User: The target is an NrtR DNA-binding winged helix domain-containing protein from Actinomycetes, possibly a single domain of it.

Target: MADVPALPYGHEEIIQLAVATLRADYTLRPDPAGLLPEPFTLRDLQLLHEGVAGVPLPRDTFRRAMEPLLRATGEMVQGAVGKPARLFYRSS

Starting minibinder, 81 residues: MSLFSSKYSSKFLKAYIRLMIMIEYYRRKRGSIKRFVRLIRRFAKRFGLTEEEVAEILLAIAEEDDDDEEIYEVIRELLKQ

Structure prediction before any mutation:
């Protein structure tokens, strides 16, 4: 019989702290870790931010908070079914 | 516990957290695995990591995740030659 070693508490706590820090950063700025390729849509940005937060984010509140911090390209992405979506760069 | 081993270096920890987020994004986006693996490869280049090193980090994430089958599919696609 092989014992499964217990994971150290400090190990998990460091990961939890890093997650909390990144979550705080994601409330303040659009994709501060640069995970999305540029340019991106607000839909993709919101999906990423919701993944960080772990909860749904209200669409209009998210747009109003983040859009002023983005640079619009003037270009649109056309979907087969969906409406055109504006494209953005994250840095100001 | 050694926080300074290569597995838990500052670079490894930063990559680990970011890859966790990318997995959550993938789950919510419901896009193609091939497009997502392209995003993973872009990430690897930016972080100075090989695909094998990223796969190791993804395995570590899968150990801590309740829904790990999706992560194994990503790993398999990433290492496909």
């Amino acid at each position: 019989m092989a014992d499964v070693p217990a994971l150290p508490y400090g190990h998990e706590e460091i990961i939890q702290l890093a997650v909390a820090t990144l979550r705080a950063d994601y409330t303040l700025r659009p994709d501060p870790a640069g995970l999305l390729p540029e340019p991106f849509t607000l839909r993709d940005l919101q999906l990423l931010h919701e993944g960080v937060a772990g909860v749904p984010l209200p669409r209009d509140t998210f747009r109003r908070a983040m859009e002023p911090l983005l640079r619009a390209t003037g270009e649109m992405v056309q979907g087969a079914v969906g409406k055109p979506a504006r494209l953005f760069y994250r840095s100001s | 516990m050694s926080l300074f081993s290569s597995k838990y270096s500052s670079k490894f920890l930063k990559a680990y957290i970011r890859l966790m987020i990318m997995i959550e994004y993938y789950r919510r986006k419901r896009g193609s695995i091939k497009r997502f693996v392209r995003l993973i490869r872009r990430f690897a280049k930016r972080f100075g990591l090989t695909e094998e090193e990223v796969a190791e980090i993804l395995l570590a994430i899968a150990e801590e995740d309740d829904d790990d089958e999706e992560i194994y599919e990503v790993i398999r696609e990433l290492l496909k030659q």

Where do they meet?

Reply: The structures and binding effects described here are all computed, not measured. Binder helix 1 lies along a hydrophobic surface that includes target I14, I15, A18, L22, L47, L48 and V52, with acidic D44 and E50 nearby. Binder helix 2 meets the target loop from G34 to P37, whose L35 touches both helices. Each design is built on and compared with the template, the best sequence so far.

User: What happens with L13G and A60E in the binder?

Reply: L13 in helix 1 rests against target I14 and I15, while A60 in helix 3 has no steady partner. The design ranks far worse, and its position on the target is uncertain. Glycine removes a hydrophobic side chain and may loosen the helix, though the two replacements are not separated.

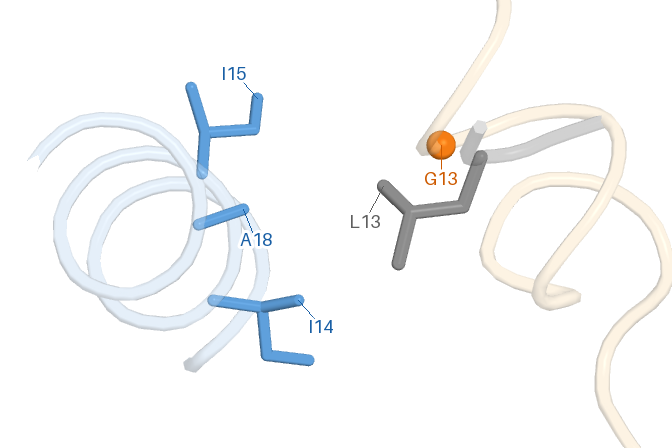
L13G beside target I14, I15 and A18, with the old side chain gray, the new orange and target residues blue. Throughout, dashed lines are the polar contacts of just the one model drawn; the text goes by what most predictions agree on, which may be fewer bonds.

User: What about M20L?

Reply: M20 in helix 1 only grazes target V19. The replacement is expected to hurt. Leucine keeps no steady contact and the binder shifts, perhaps because a branched side chain fits less easily than flexible methionine.

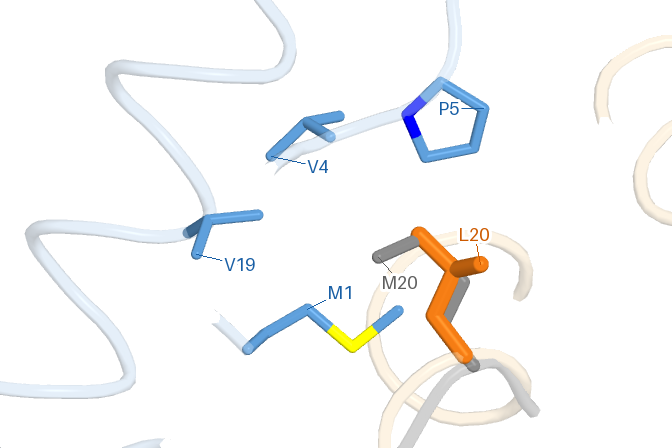
M20L with target V4, P5 and V19.

User: And L39V with E64D?

Reply: L39 in helix 2 leans on target P37, and E64 in helix 3 makes no lasting contact. The pair is predicted to be strongly deleterious, with no reliable placement. Valine is shorter and less suited to helices, so it may support the loop contact poorly, but E64D could also contribute.

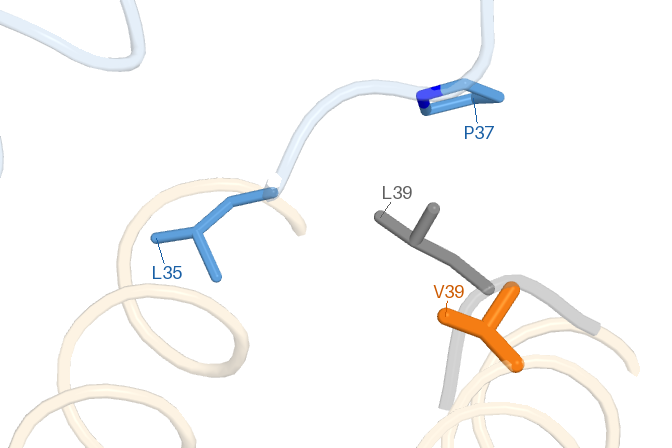
L39V near target L35 and P37.

User: How do R28S and K29A fare?

Reply: Both sit in helix 1. R28 lies against target E50 and G51, while K29 touches L47 and forms a salt bridge with D44, close to the like-charged R43. This design ranks far worse and has no dependable pose. Two short, uncharged side chains probably lose both reach and attraction to the acidic patch.

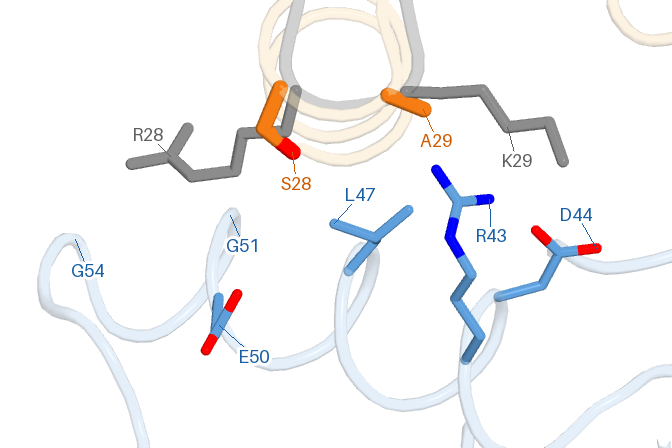
R28S and K29A, laid onto the template's pose, with target D44, L47, E50 and G51.

User: What do Y25H and R42E do?

Reply: Y25 in helix 1 contacts target L36, D44, L47 and L48. R42 in helix 2 hydrogen-bonds to the backbone of target L35, touches P37 and sits near R90. Together the replacements are expected to hurt greatly, and no clear binding mode emerges. Histidine offers less hydrophobic surface and glutamate cannot donate that hydrogen bond, so either may matter.

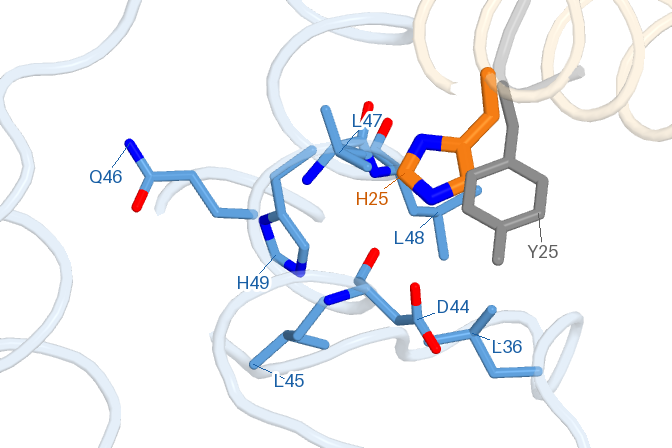
Y25H, laid onto the template's pose, with target L36, D44, L47 and L48.

User: What about L39M with A60E?

Reply: L39 touches target P37, and A60 has no regular contact. The design ranks better and becomes the template, carrying both replacements forward. M39 reaches target L35 and L36, while E60 brushes H11. Flexible methionine may follow the loop more closely, though neither change can be credited alone. The result also points toward L13G as the likelier problem in the earlier pairing.

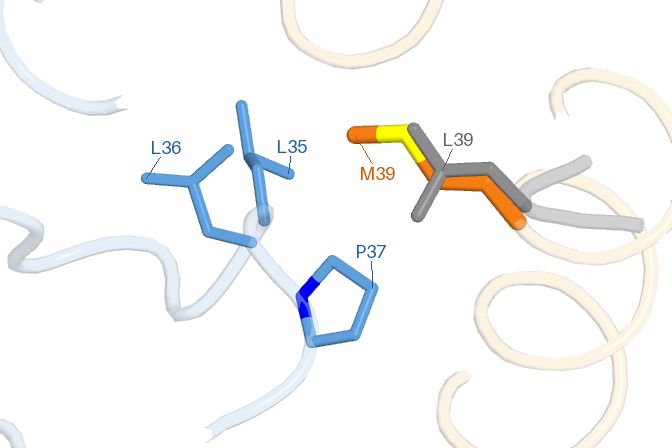
L39M beside target L35, L36 and P37.

User: How about F12L and R46H?

Reply: F12 in helix 1 lightly touches target H11, and R46 in helix 2 hydrogen-bonds to the backbone of target A33 and G34. The combination ranks far worse, leaving the binder's placement unresolved. Histidine probably cannot reach the backbone as arginine does, and losing phenylalanine may disturb the binder's own packing.

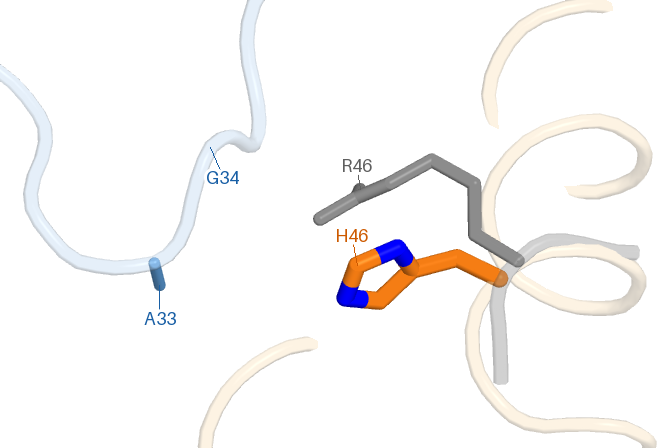
R46H, laid onto the template's pose, with target A33 and G34.

User: And K7L?

Reply: K7 sits in a binder loop without a steady target partner. The replacement is predicted to be neutral and is not kept. Leucine finds no partner either, which may explain the result, although binder I21 loses its contact with target L22.

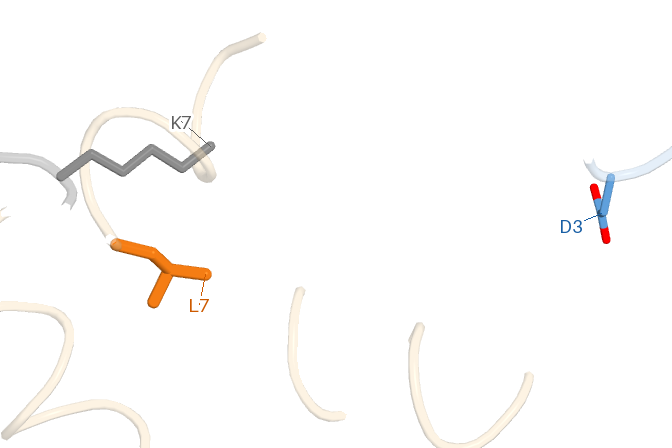
K7L with target D3.

User: What happens with E24L and F43Y?

Reply: E24 in helix 1 lies over target G51, and F43 in helix 2 presses against target L35. This pair is predicted to be highly deleterious, with no trustworthy pose. Tyrosine may push a hydroxyl into a hydrophobic contact, or leucine may fit poorly over G51.

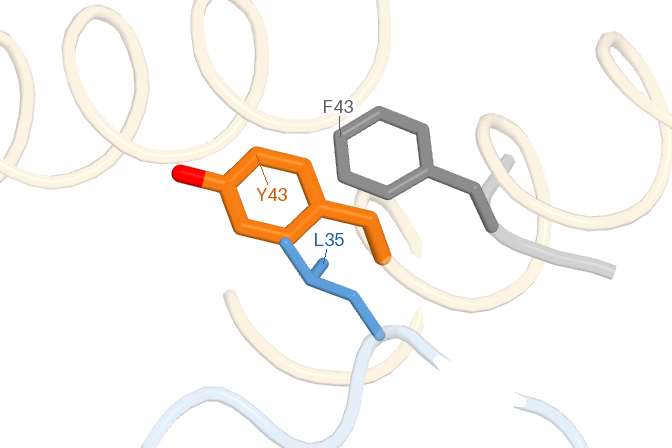
F43Y beside target L35.

User: What about E24Q alone?

Reply: E24 again starts against target G51. The design ranks about the same, so the template keeps glutamate. Glutamine preserves the contact, suggesting that the negative charge is dispensable when the shape is similar.

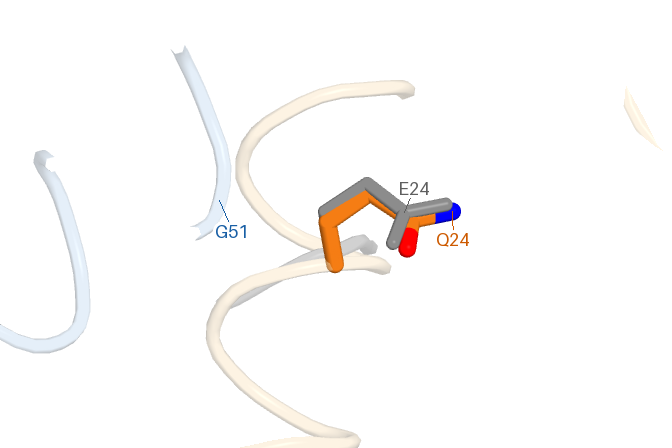
E24Q beside target G51.

User: And E24S with R28H?

Reply: E24 covers target G51, while R28 in this template spans target L47, E50 and G51. These replacements are expected to hurt badly. S24 only skims G51, H28 only skims L47, and the binder shifts, with its L13 losing target I15. Long side chains appear useful for reaching this helix, where glycine offers no side chain to meet them.

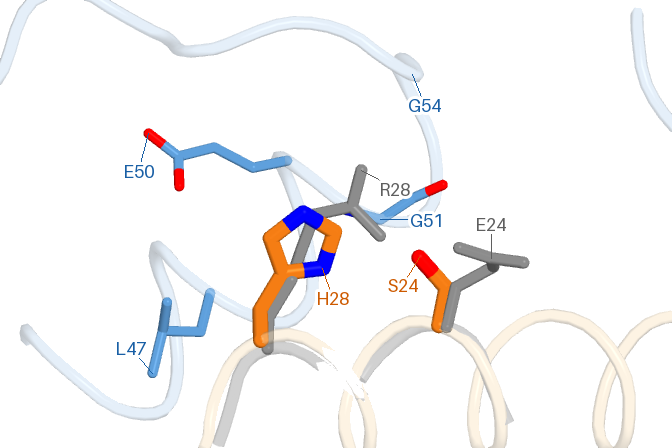
R28H and E24S with target L47, E50 and G51.

User: How does F4W fare?

Reply: F4, in a binder loop, has no consistent target contact. The ranking is essentially unchanged, and phenylalanine stays. Tryptophan does settle against target H11, but an added contact from this loop seems to be worth little.

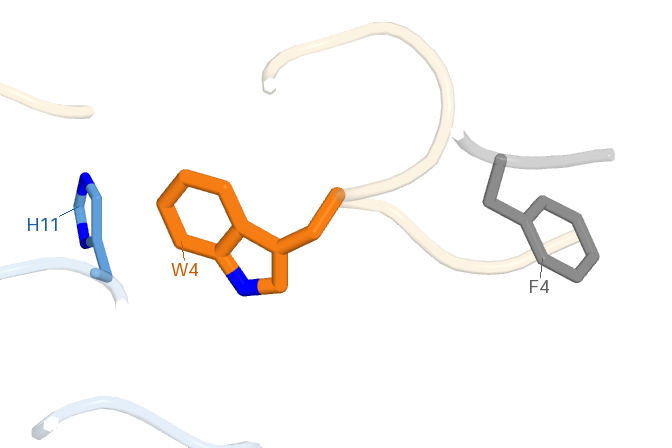
F4W near target H11, with the old binder laid onto the new pose.

User: What about Y8E and M22A?

Reply: Y8 in the binder loop rests on target H11, and M22 in helix 1 on target L35. The design ranks far worse and cannot be placed reliably. Losing an aromatic ring and trimming methionine plausibly weakens two separate contacts, in unknown proportions.

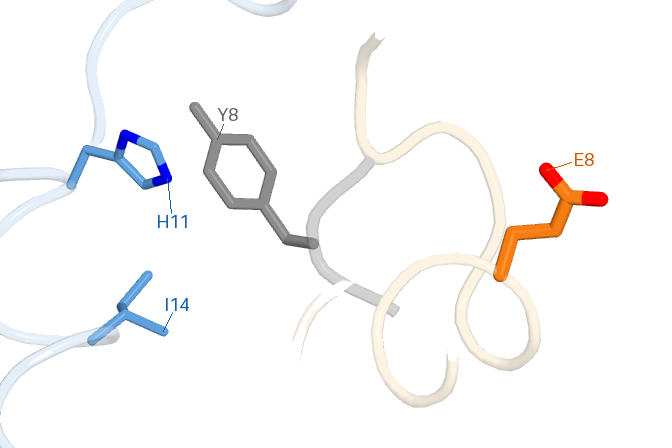
Y8E, laid onto the template's pose, with target H11 and I14.

User: What does R18V do?

Reply: R18 in helix 1 lies along target A33 and L35. This single replacement is predicted to be strongly deleterious, and no convincing pose remains. Arginine's long carbon stem probably provides packing that short, branched valine cannot, and valine also favors helices less.

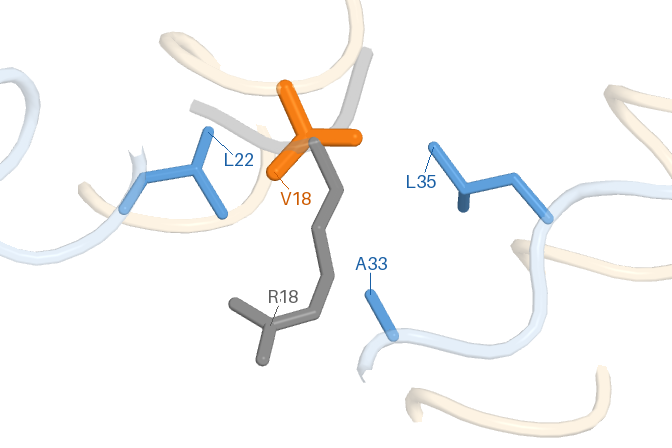
R18V with target L22, A33 and L35.

User: And R42L?

Reply: In this template, R42 hydrogen-bonds to the backbone of target G34 and sits near the positive R90. Leucine is expected to make little difference and is not adopted. It has no stable contact, and the binder shifts. Relief of charge repulsion may offset the lost hydrogen bond.

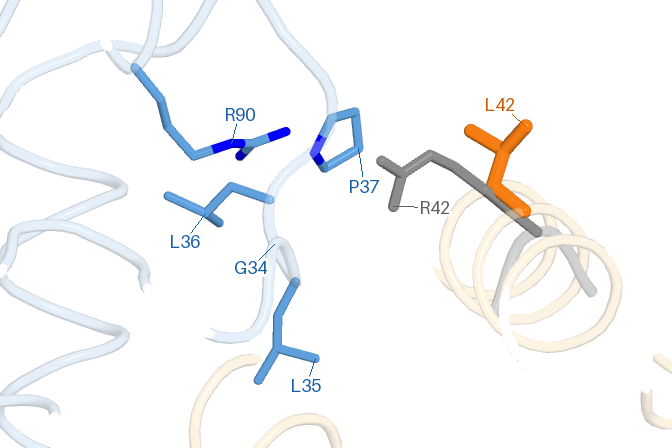
R42L with target G34, P37 and R90.

User: How about I17A?

Reply: I17 in helix 1 contacts target A18 and L22. The replacement is predicted to be neutral, so isoleucine remains. Alanine touches target A18 and V19, while binder R18 gains target L22 and binder L13 loses target A18. These rearrangements may roughly cancel.

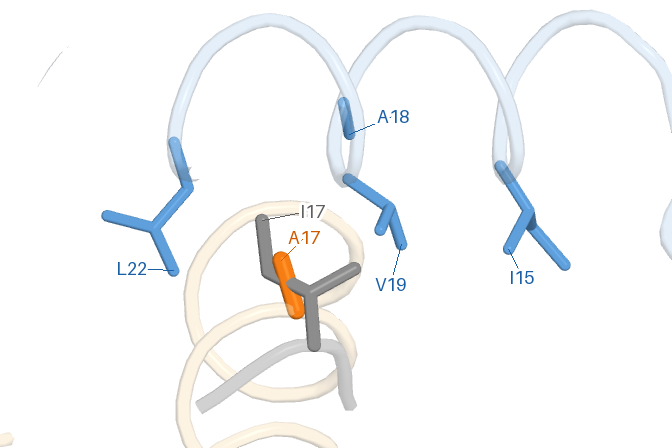
I17A with target A18, V19 and L22.

User: What happens with R42H?

Reply: R42 has its hydrogen bond to target G34, with target R90 nearby. This design ranks worse. Histidine only brushes G34, and binder I17 loses target L22. The missing hydrogen bond is not a sufficient explanation, since leucine loses it too. The ring may sit awkwardly against the loop, but the contacts leave that unsettled.

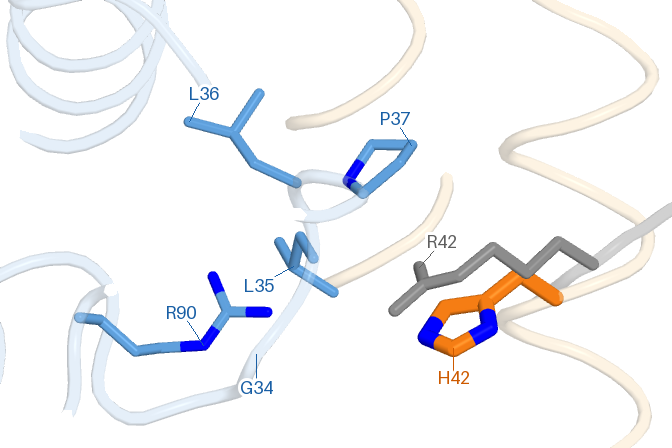
R42H with target G34, P37 and R90.

User: What about I21A?

Reply: I21 in helix 1 sits among target L22, L35 and V52. The replacement is predicted to be beneficial and joins the template. Alanine makes only light contact with those residues and target L48, so added packing does not explain the gain. A smaller side chain may let the helix seat more comfortably, and alanine itself favors helices.

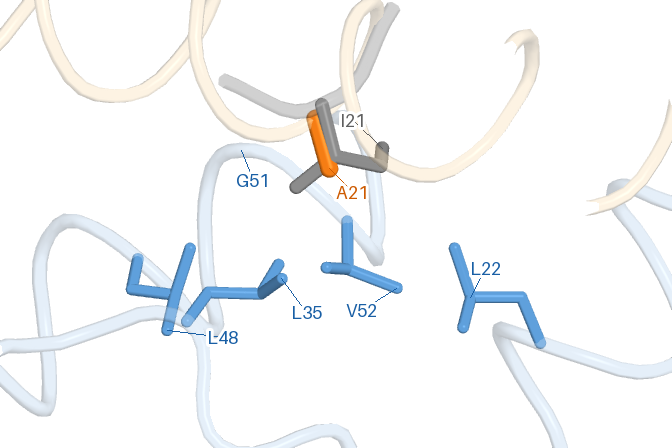
I21A among target L22, L35, L48 and V52.

User: And M22Q?

Reply: M22 lies against target L35. The design ranks far worse, so methionine stays. Glutamine still contacts L35, while binder R42 loses target P37. A polar amide is probably a poor partner for leucine, even with a reach similar to methionine's.

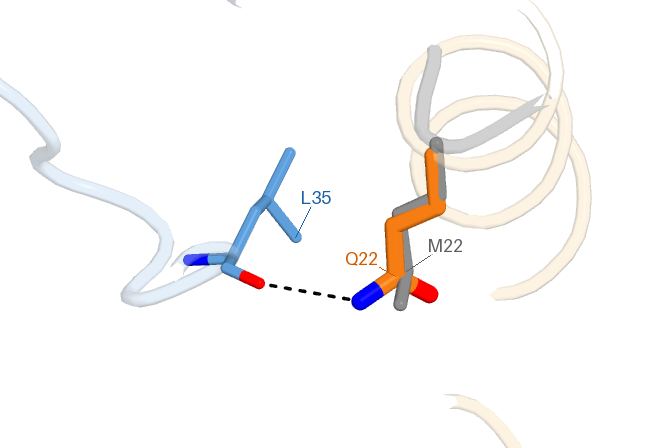
M22Q beside target L35.

User: Which design is best overall?

Reply: The one carrying I21A, L39M and A60E. It ranks far better than the start, and its interface is predicted with confidence.

Final sequence: MSLFSSKYSSKFLKAYIRLMAMIEYYRRKRGSIKRFVRMIRRFAKRFGLTEEEVAEILLEIAEEDDDDEEIYEVIRELLKQ

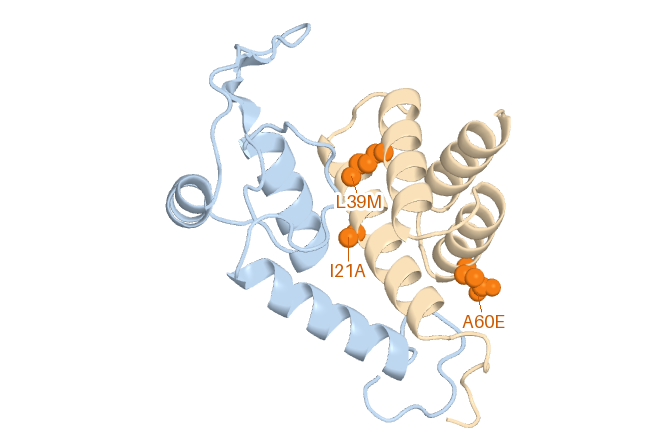
The final complex, with the target pale blue, the binder pale orange and the side chains changed by I21A, L39M and A60E as orange spheres.

User: What does this target want from a binder?

Reply: The predictions favor nonpolar packing around target L35, supplied by binder R18, M22, M39 and F43. Single replacements give the clearest guidance: keep a long side chain at binder position 18, a hydrophobic one at 22 and a small one at 21. Methionine is preferred to leucine at 20, and M39 is favored together with E60.

The modelled interface also rests on hydrophobic L13 against target I14 and I15, aromatic Y25 against target L36, L47 and L48, long positive R28 and K29 by target E50 and D44, and R46 donating a hydrogen bond to the backbone of target G34. Support for these comes from paired replacements, so their individual importance is less certain.

The binder tolerates F4W, K7L, I17A, E24Q and R42L individually, without a predicted gain. The predictions argue against histidine at 42, valine at 18, a polar side chain at 22, and shortening R28 together with E24 or K29. They favor side chains whose size suits the local surface, which can mean less bulk even at the center of the interface.